The target was a YhbY family RNA-binding protein from Verrucomicrobiae.

Target sequence: MNGAALGGTELRRLKSLGQHLRPVVFVGKEGLTDAVVATAVQALADHELIKVKLEAWKDRKKELAAQLSERTGSQVVQRVGHVVVLYRGNPDPAKRKLSRTQGGEGRADGAGELSGDRSG

Starting nanobody, numbered sequentially along the chain: EVQLVESGGGQVETGGSLRLSCQASGSVSRISYMAWFRQRPGKEREFVATIEKYVDYITYGSSVKGRFTISRDNAKSTVYLQMNSLKPEDTAVYYCYAYYSNKESWGQGTQVTVSS

Predicted starting complex, target first:
């Protein structure tokens, strides 16, 4: 992930994992404030794969997803309805959870996985 | 593109200190985080520390936690690594790293040699 585009197999796997996530970051009327971006960066550092719900700005979802990607240093895995799934691998390779699972080791561990619907 | 220039490496006795600097230029506004990695003789490049550009989030590799401190000066587009209580095992080439827009840049590296 870091410094390279996701491969087709990796992207398909991340999309599948993302479908089961609950949103942990919410973008409201004020848009991508510094606080929202900071929350997203922290969530990415903790979980690598997160779901962001766009509660406002419905007619600008593509633009907001691109801005989210740029400002958080993440890749957009999927944009469906009012949610965006973002991926950013941990800078420490020893702490990377999802890219390391390609060989059958480790586990899927996205934000909100198994937790039910919780606010981020 | 982002270009990175390290400085501050050198030779120091065990127990000593050094401060590395890494100045970024080019598309610096796109940088999400910067980091230090190192490559010890005969070993693979390993993670040392990272610092987010716009939020206060820092992590360290286990072998340097408590001895090394990463910091930043965004006005100068510069990241620092303060290395205290240096050990011979810290002898390595230290590389600055930047992650930006799904790309990465590496510095040329700076040698740190810790003598017994």
């Amino acid at each position: 992930m870091n410094g390279a585009a996701l491969g087709g197999t990796e992207l398909r796997r991340l999309k599948s994992l993302g479908q089961h996530l609950r949103p942990v970051v919410f973008v409201g009327k004020e848009g991508l404030t510094d606080a929202v971006v900071a929350t997203a960066v922290q969530a990415l550092a903790d979980h690598e794969l997160i779901k962001v719900k766009l509660e406002a700005w419905k007619d600008r979802k593509k633009e907001l997803a691109a801005q989210l990607s740029e400002r958080t240093g993440s890749q957009v895995v999927q944009r469906v309805g009012h949610v965006v799934v973002l991926y950013r691998g941990n800078p420490d390779p020893a702490k990377r959870k999802l890219s390391r699972t390609q060989g059958g080791e480790g586990r899927a561990d996205g934000a909100g996985e198994l937790s039910g619907d919780r606010s981020g | 593109e982002v270009q990175l220039v390290e400085s501050g490496g050198g030779q120091v006795e065990t127990g000593g200190s050094l401060r590395l600097s890494c100045q970024a230029s080019g598309s610096v506004s796109r940088i999400s985080y910067m980091a230090w990695f190192r490559q010890r003789p005969g070993k693979e490049r390993e993670f040392v520390a990272t610092i987010e550009k716009y939020v206060d989030y820092i992590t360290y590799g286990s072998s340097v936690k408590g001895r090394f401190t990463i910091s930043r000066d965004n006005a100068k587009s510069t990241v620092y690594l303060q290395m205290n209580s240096l050990k011979p095992e810290d002898t390595a080439v230290y590389y600055c790293y930047a992650y930006y827009s799904n790309k990465e840049s590496w510095g040329q590296g700076t040698q740190v040699t810790v003598s017994s």

Every structure and outcome described here reflects a computed view of the interface, and none was measured at the bench.

## Tyr33→Gly

The swap Tyr33→Gly, in the binder's CDR1, was predicted to impair binding severely. In the starting design, which served as the first template, Tyr33 hydrogen-bonded to target Asn2 and lay against target Arg88 and Pro91. Glycine had no side chain for either role, and the mutant could not be placed reliably on the target.

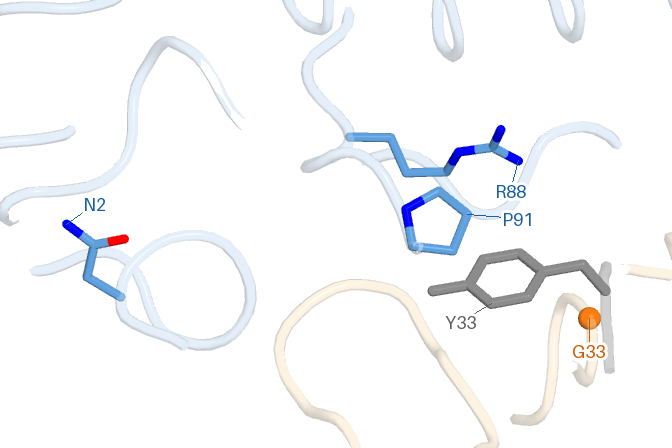
Tyr33→Gly, with the old side chain in gray, the new residue in orange and target Asn2, Arg88 and Pro91 in blue. Only one of the repeated predictions is pictured each time, with dashes for its possible hydrogen bonds; only those that persist from model to model count as bonds in the text.

## Tyr33→Asp

With Tyr33→Asp, predicted affinity was much lower. A carboxylate might in principle pair with target Arg88, but no dependable binding mode emerged. A short, charged side chain was probably a poor substitute for a ring resting on target Pro91.

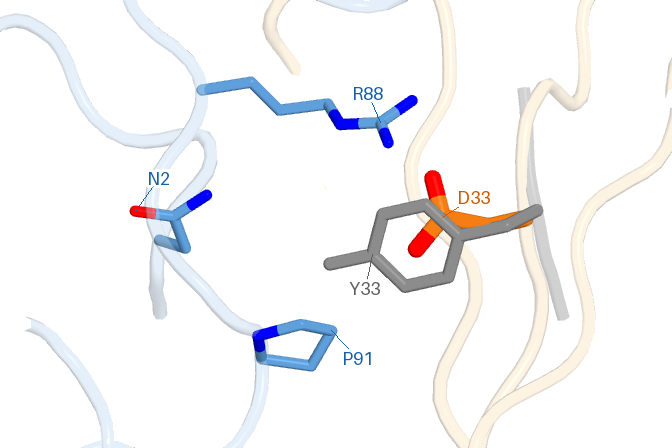
Tyr33→Asp beside target Asn2, Arg88 and Pro91.

## Tyr33→Pro

Computed binding went down with Tyr33→Pro, and the binder's placement became uncertain. Proline has nonpolar surface, but it lacks tyrosine's reach and hydroxyl and may also have strained the backbone.

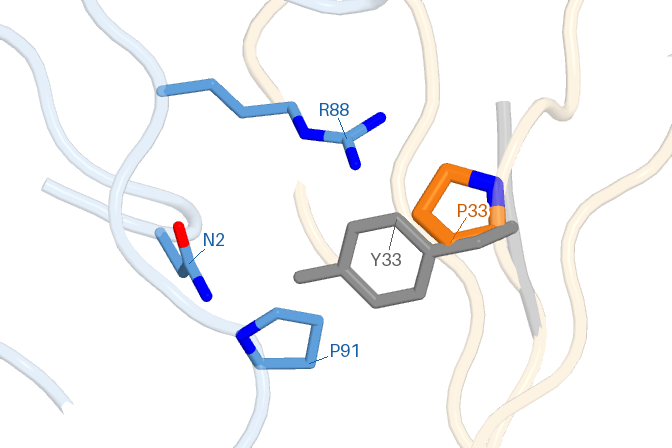
Tyr33→Pro laid onto the template's pose, with target Asn2, Arg88 and Pro91.

## Tyr99→Glu

Tyr99→Glu, in CDR3, was predicted to be highly damaging. The template's ring touched target Asn2, Gly3, Gly73 and Arg88, bridging the N-terminal segment and the folded body. Glycines expose backbone that a flat ring can cover, which a charged glutamate presumably could not do, and no convincing complex resulted.

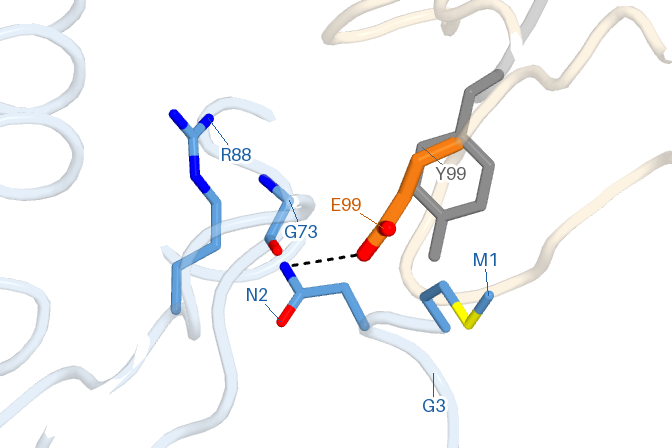
Tyr99→Glu among target Met1, Asn2, Gly3, Gly73 and Arg88.

## Arg30→Lys + Tyr57→Pro + Asn102→Ala

The mutant Arg30→Lys + Tyr57→Pro + Asn102→Ala had far lower predicted affinity. In the template, Arg30 formed a salt bridge with target Glu70, Tyr57 met target Ala45 and hydrogen-bonded to Asp46, and Asn102 rested on target Gln75. With all three CDRs altered and no trustworthy pose, the loss could not be assigned to one swap.

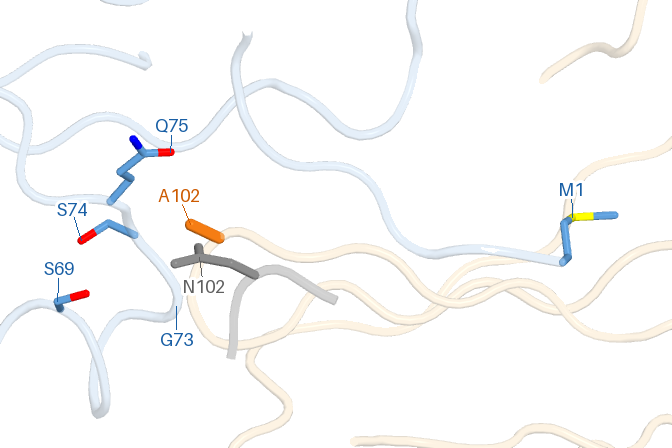
Asn102→Ala near target Met1, Ser69, Gly73, Ser74 and Gln75.

## Tyr33→Val

Tyr33→Val was predicted to be harmful, and the docking was left in doubt. Like proline, valine cost less than glycine or aspartate had. This suggested that nonpolar bulk near target Pro91 made up for part of the missing ring.

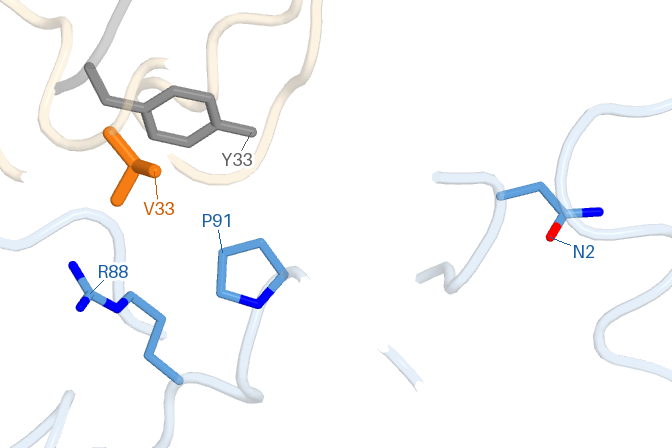
Tyr33→Val with target Asn2, Arg88 and Pro91.

## Arg30→Asn + Thr50→Ile + Glu52→Arg

Computed binding went down sharply with Arg30→Asn + Thr50→Ile + Glu52→Arg. The swaps removed the binder's salt-bridge partners for target Glu70 and Arg88, and enlarged the CDR2 residue lying on target Pro91. Repulsion between the new Arg52 and target Arg88 was a plausible cause, but that swap was not tested alone and the mutant had no well-defined pose.

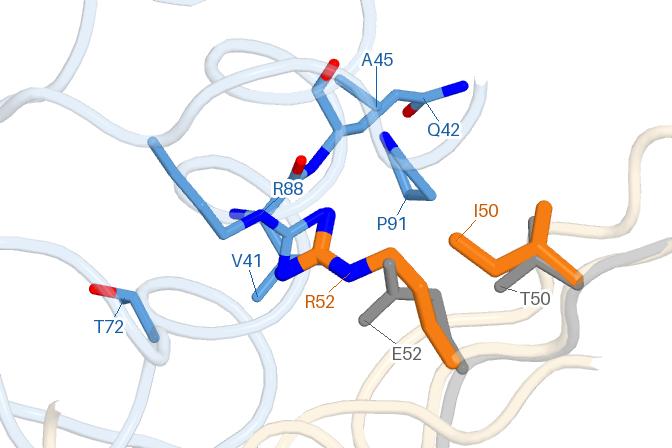
Glu52→Arg + Thr50→Ile laid onto the template's pose, with target Val41, Gln42, Ala45, Thr72, Arg88 and Pro91.

## Tyr97→Asn

Tyr97→Asn, in CDR3, was predicted to be tolerated, leaving binding about the same. The tyrosine had only grazed target Asn2, so there was probably little to lose. Asparagine made no lasting contact, while binder Tyr54 gained one with target Arg71. The swap was not carried forward.

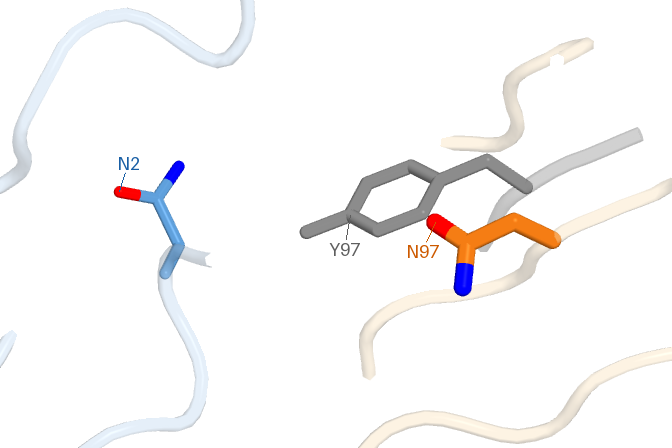
Tyr97→Asn next to target Asn2.

## Tyr57→Ser

Predicted affinity was lower for Tyr57→Ser, in CDR2. Serine kept a hydroxyl but was probably too short to cover target Ala45 or reach Asp46 as tyrosine had. The modelled complex was too uncertain to confirm this.

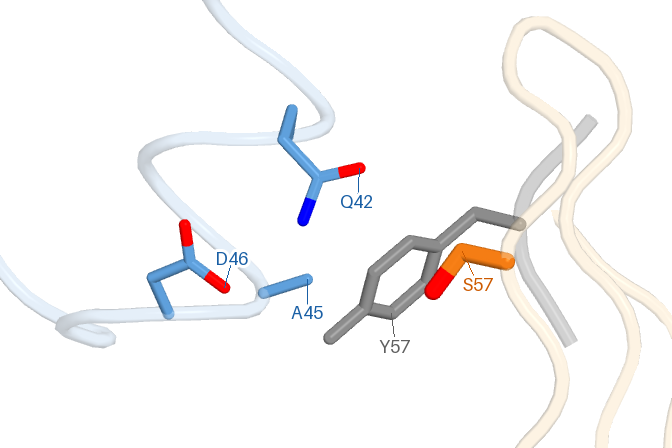
Tyr57→Ser facing target Gln42, Ala45 and Asp46.

## Tyr33→Phe

Tyr33→Phe was predicted to impair binding. Phenylalanine retained the ring that had lain on target Arg88 and Pro91, yet the mutant found no secure placement. Since only the hydroxyl was missing, hydrogen bonding, seen with target Asn2 in the template, appeared to matter alongside bulk.

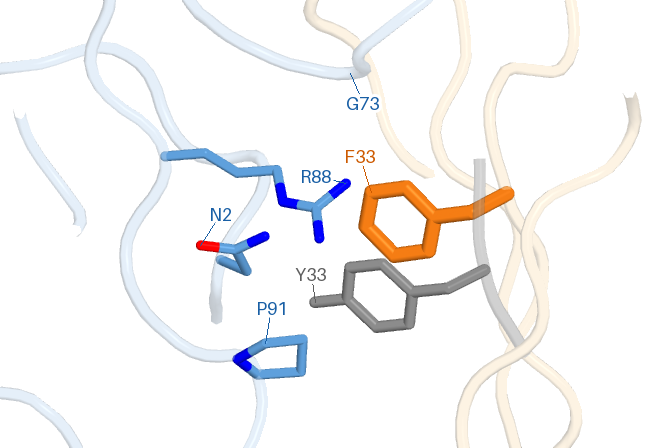
Tyr33→Phe amid target Asn2, Gly73, Arg88 and Pro91.

## Tyr57→Asn

For Tyr57→Asn, computed binding fell steeply and the pose was unresolved. Asparagine, like serine, can form hydrogen bonds, so polarity alone seemed insufficient here. The target surface at Ala45 and Asp46 apparently favored the length and broad face of tyrosine.

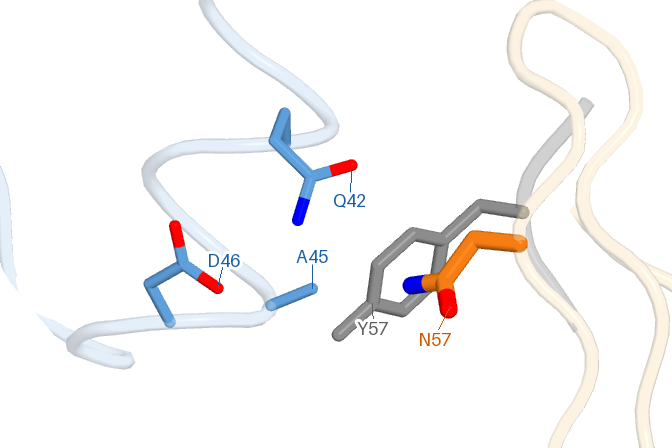
Tyr57→Asn beside target Gln42, Ala45 and Asp46.

## Ser32→Tyr + Glu52→Asp + Tyr97→Ser

Together, Ser32→Tyr + Glu52→Asp + Tyr97→Ser were predicted to be very harmful. Binder Ser32 had hydrogen-bonded to the backbone of target Gly73, Glu52 had touched target Val41 and paired with Arg88, and Tyr97 had been peripheral. A bulky ring at position 32 may have crowded the target, but the swaps were not separated and no reliable structure showed it.

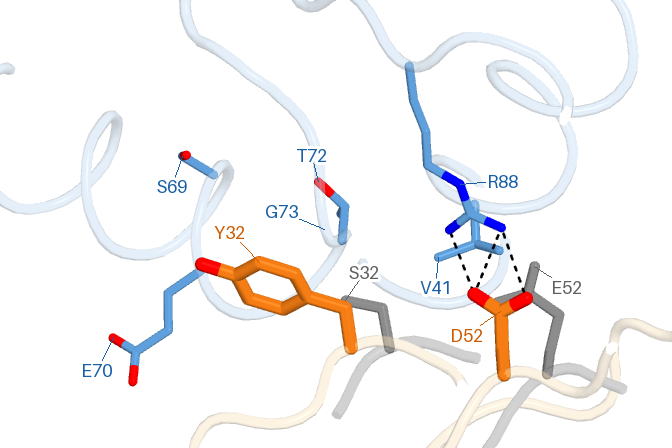
Ser32→Tyr + Glu52→Asp with target Val41, Ser69, Glu70, Thr72, Gly73 and Arg88.

## Thr59→Ser

Thr59→Ser, in CDR2, was predicted to improve binding. Threonine had merely brushed target Lys95, whereas serine hydrogen-bonded to target Asp92, and binder Tyr57 gained a hydrogen bond to target Asn90. Losing the methyl group may have let the hydroxyl turn toward this loop. The mutant became the template.

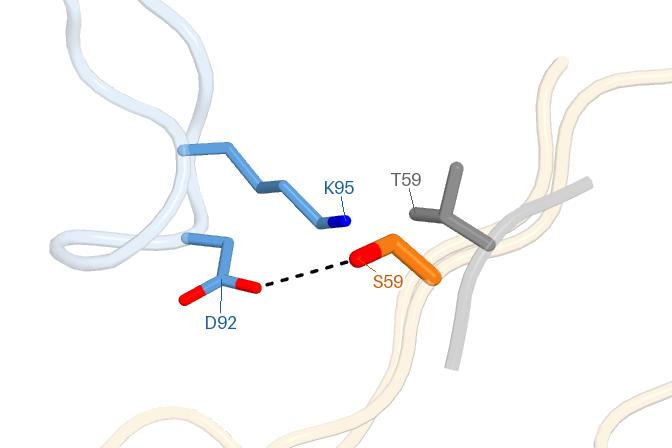
Thr59→Ser near target Asp92 and Lys95.

## Ser101→Arg

With Ser101→Arg, in CDR3, predicted affinity was much higher. Serine had scarcely reached target Glu70. Arginine formed a salt bridge with it, hydrogen-bonded to target Ser69 and lay along Glu70 and Gly73. Its length and charge seemed to suit this acidic helix end, outweighing a lost contact between binder Tyr33 and target Arg88. The template now carried Ser59 and Arg101.

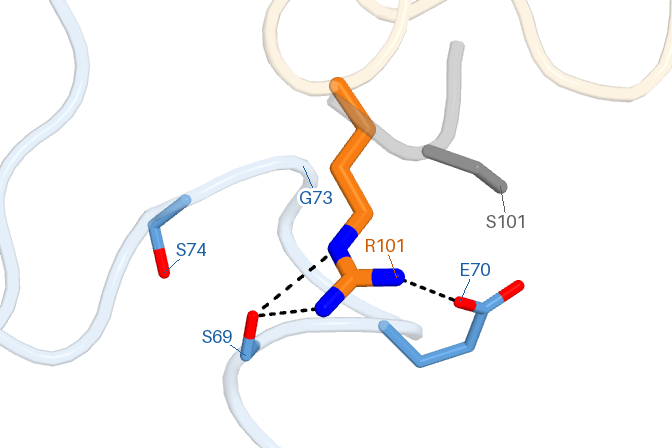
Ser101→Arg with target Ser69, Glu70, Gly73 and Ser74.

## Ser32→Gly

Ser32→Gly, in CDR1, was predicted to be severely damaging, and no credible pose remained. In this template serine made only glancing contact with target Thr72, Gly73 and Arg88, which did not explain so large a loss. Glycine may have loosened the loop that presented binder Tyr33.

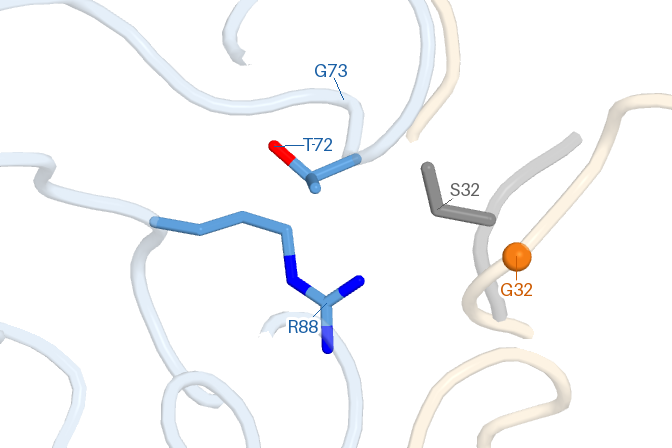
Ser32→Gly laid onto the template's pose, with target Thr72, Gly73 and Arg88.

## Ser32→Gly + Glu52→Asp + Ser59→Thr

Computed binding went down for Ser32→Gly + Glu52→Asp + Ser59→Thr. Asp52 kept the salt bridge to target Arg88 and Thr59 the hydrogen bond to target Asp92, while Gly32 only skimmed Arg88.

The binder shifted, and its Tyr33 exchanged hydrogen bonds with target Asn2 and the Gly89 backbone for a bond and packing with Arg88. Binder Tyr99 left target Asn2, and binder Arg30 came against target Glu70. Glycine was the likeliest cause of the decline, given its effect alone, though why the combination cost less was unclear.

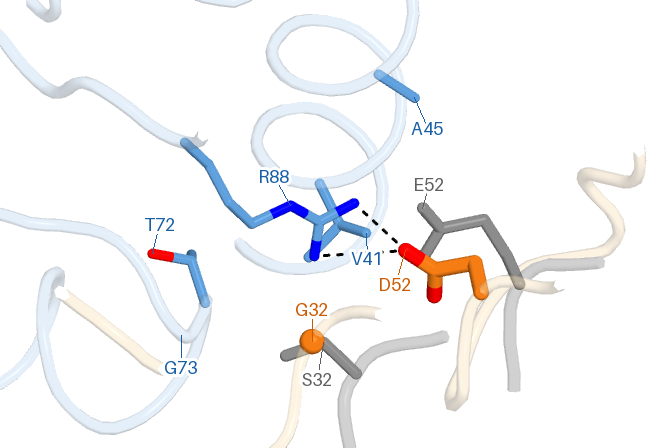
Glu52→Asp + Ser32→Gly among target Val41, Ala45, Thr72, Gly73 and Arg88.

## Val28→Thr + Glu52→Asp + Ser59→Thr

Val28→Thr + Glu52→Asp + Ser59→Thr was predicted to be advantageous. Binder position 28 made no persistent contact before or after. Asp52 held the salt bridge to target Arg88 without glutamate's contact on Ala45, and Thr59 gave up the bond to target Asp92 for a faint touch on Lys95.

The pose shifted, so that binder Ser32 hydrogen-bonded to the target Gly73 backbone and nestled against Gly73 and Arg88. Binder Tyr33 lost its bond to target Asn2, and Tyr99 its contacts with target Asn2 and Gly3. Closer seating of Ser32 may have brought the gain, but no single swap could be credited. All three entered the template.

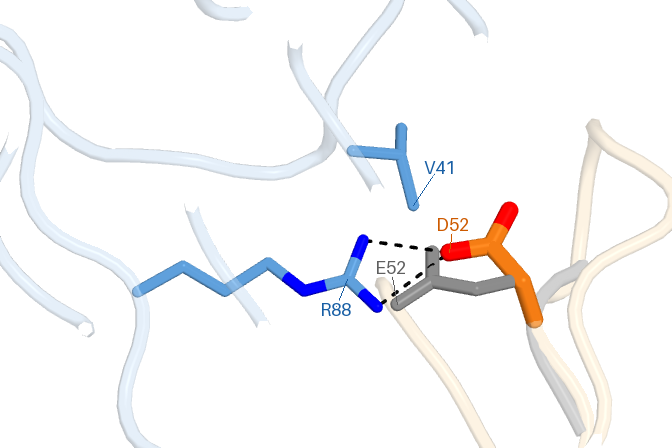
Glu52→Asp with target Val41 and Arg88, the old binder laid onto the new pose.

## Ser32→Gly + Lys53→Ser + Ile58→Thr

Predicted affinity was far lower with Ser32→Gly + Lys53→Ser + Ile58→Thr. The binder adopted a different pose, and Gly32 kept none of serine's hold on target Gly73 and Arg88. The two CDR2 positions had no stable contact in either design. Indirect effects there were possible, but the result matched the decline of every other Gly32 mutant.

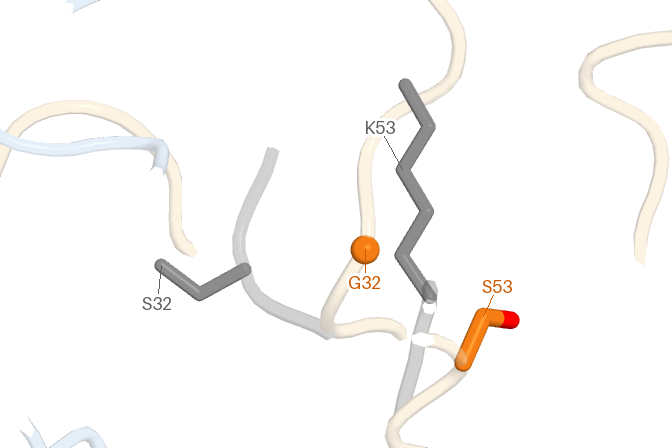
Ser32→Gly + Lys53→Ser, with the old binder laid onto the new pose.

## Asp52→Gly + Val55→Leu + Glu104→Arg

Asp52→Gly + Val55→Leu + Glu104→Arg was predicted to impair binding greatly. In the template, Asp52 paired with target Arg88, Val55 touched target Val41, and Glu104 hydrogen-bonded to the backbone of target Ala4 and Ala5. Losing both carboxylates probably removed polar anchors, although the mutant's placement was unreliable and the share of each swap unknown.

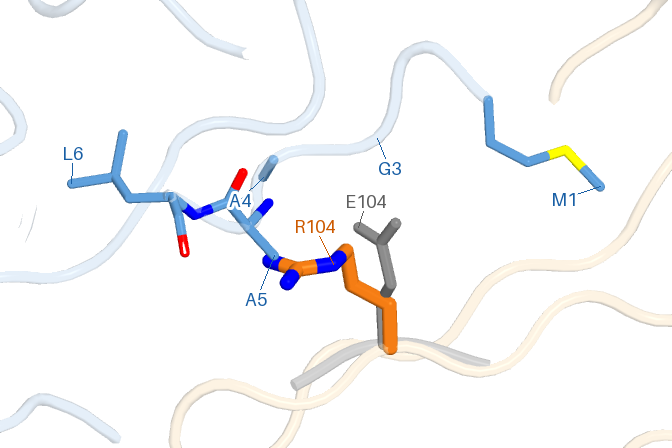
Glu104→Arg laid onto the template's pose, with target Met1, Gly3, Ala4, Ala5 and Leu6.

## The resulting design

The best design carried Val28→Thr + Glu52→Asp + Ser101→Arg, position 59 having returned to threonine. Its predicted affinity was much higher than that of the starting design, and its interface was modelled with confidence.

Final sequence: EVQLVESGGGQVETGGSLRLSCQASGSTSRISYMAWFRQRPGKEREFVATIDKYVDYITYGSSVKGRFTISRDNAKSTVYLQMNSLKPEDTAVYYCYAYYRNKESWGQGTQVTVSS

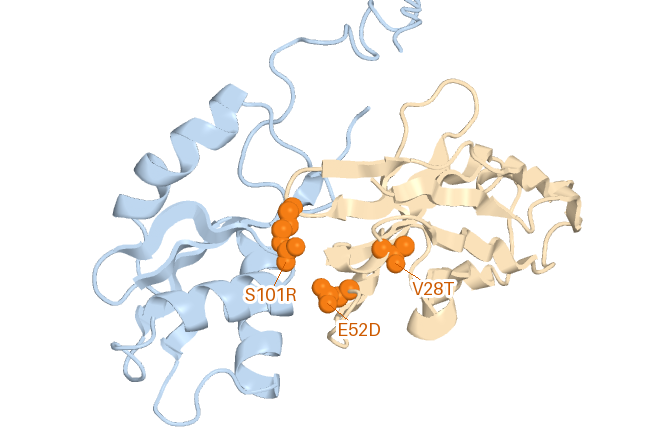
The whole final complex, with the target in pale blue, the binder in pale orange and the side chains that differ from the start as orange spheres.

## What the target favored

The predictions favored complementary charges at two sites. Arginine at binder position 101, reaching target Glu70 and the nearby backbone, gave the largest gain from a single swap. An acidic residue at position 52, either glutamate or aspartate, paired with target Arg88.

They also favored tyrosines at binder positions 33 and 99, which in the final model covered target Arg88 and Gly89 and bonded to the Gly89 backbone, and at position 57, against target Gln42 and Ala45. Serine suited position 32, beside the target Gly73 backbone. Around this core, binder Phe37, Phe47 and Thr50 met target Pro91, while binder Asn102 and Glu104 bonded to the target's N-terminal backbone, though none of these was tested alone.

The changes to avoid, by these predictions, were glycine at position 32, any tested replacement of Tyr33 including phenylalanine, small polar residues at 57 and glutamate at 99. Mutants that removed the acid at 52 also fared badly, although always in company with other swaps.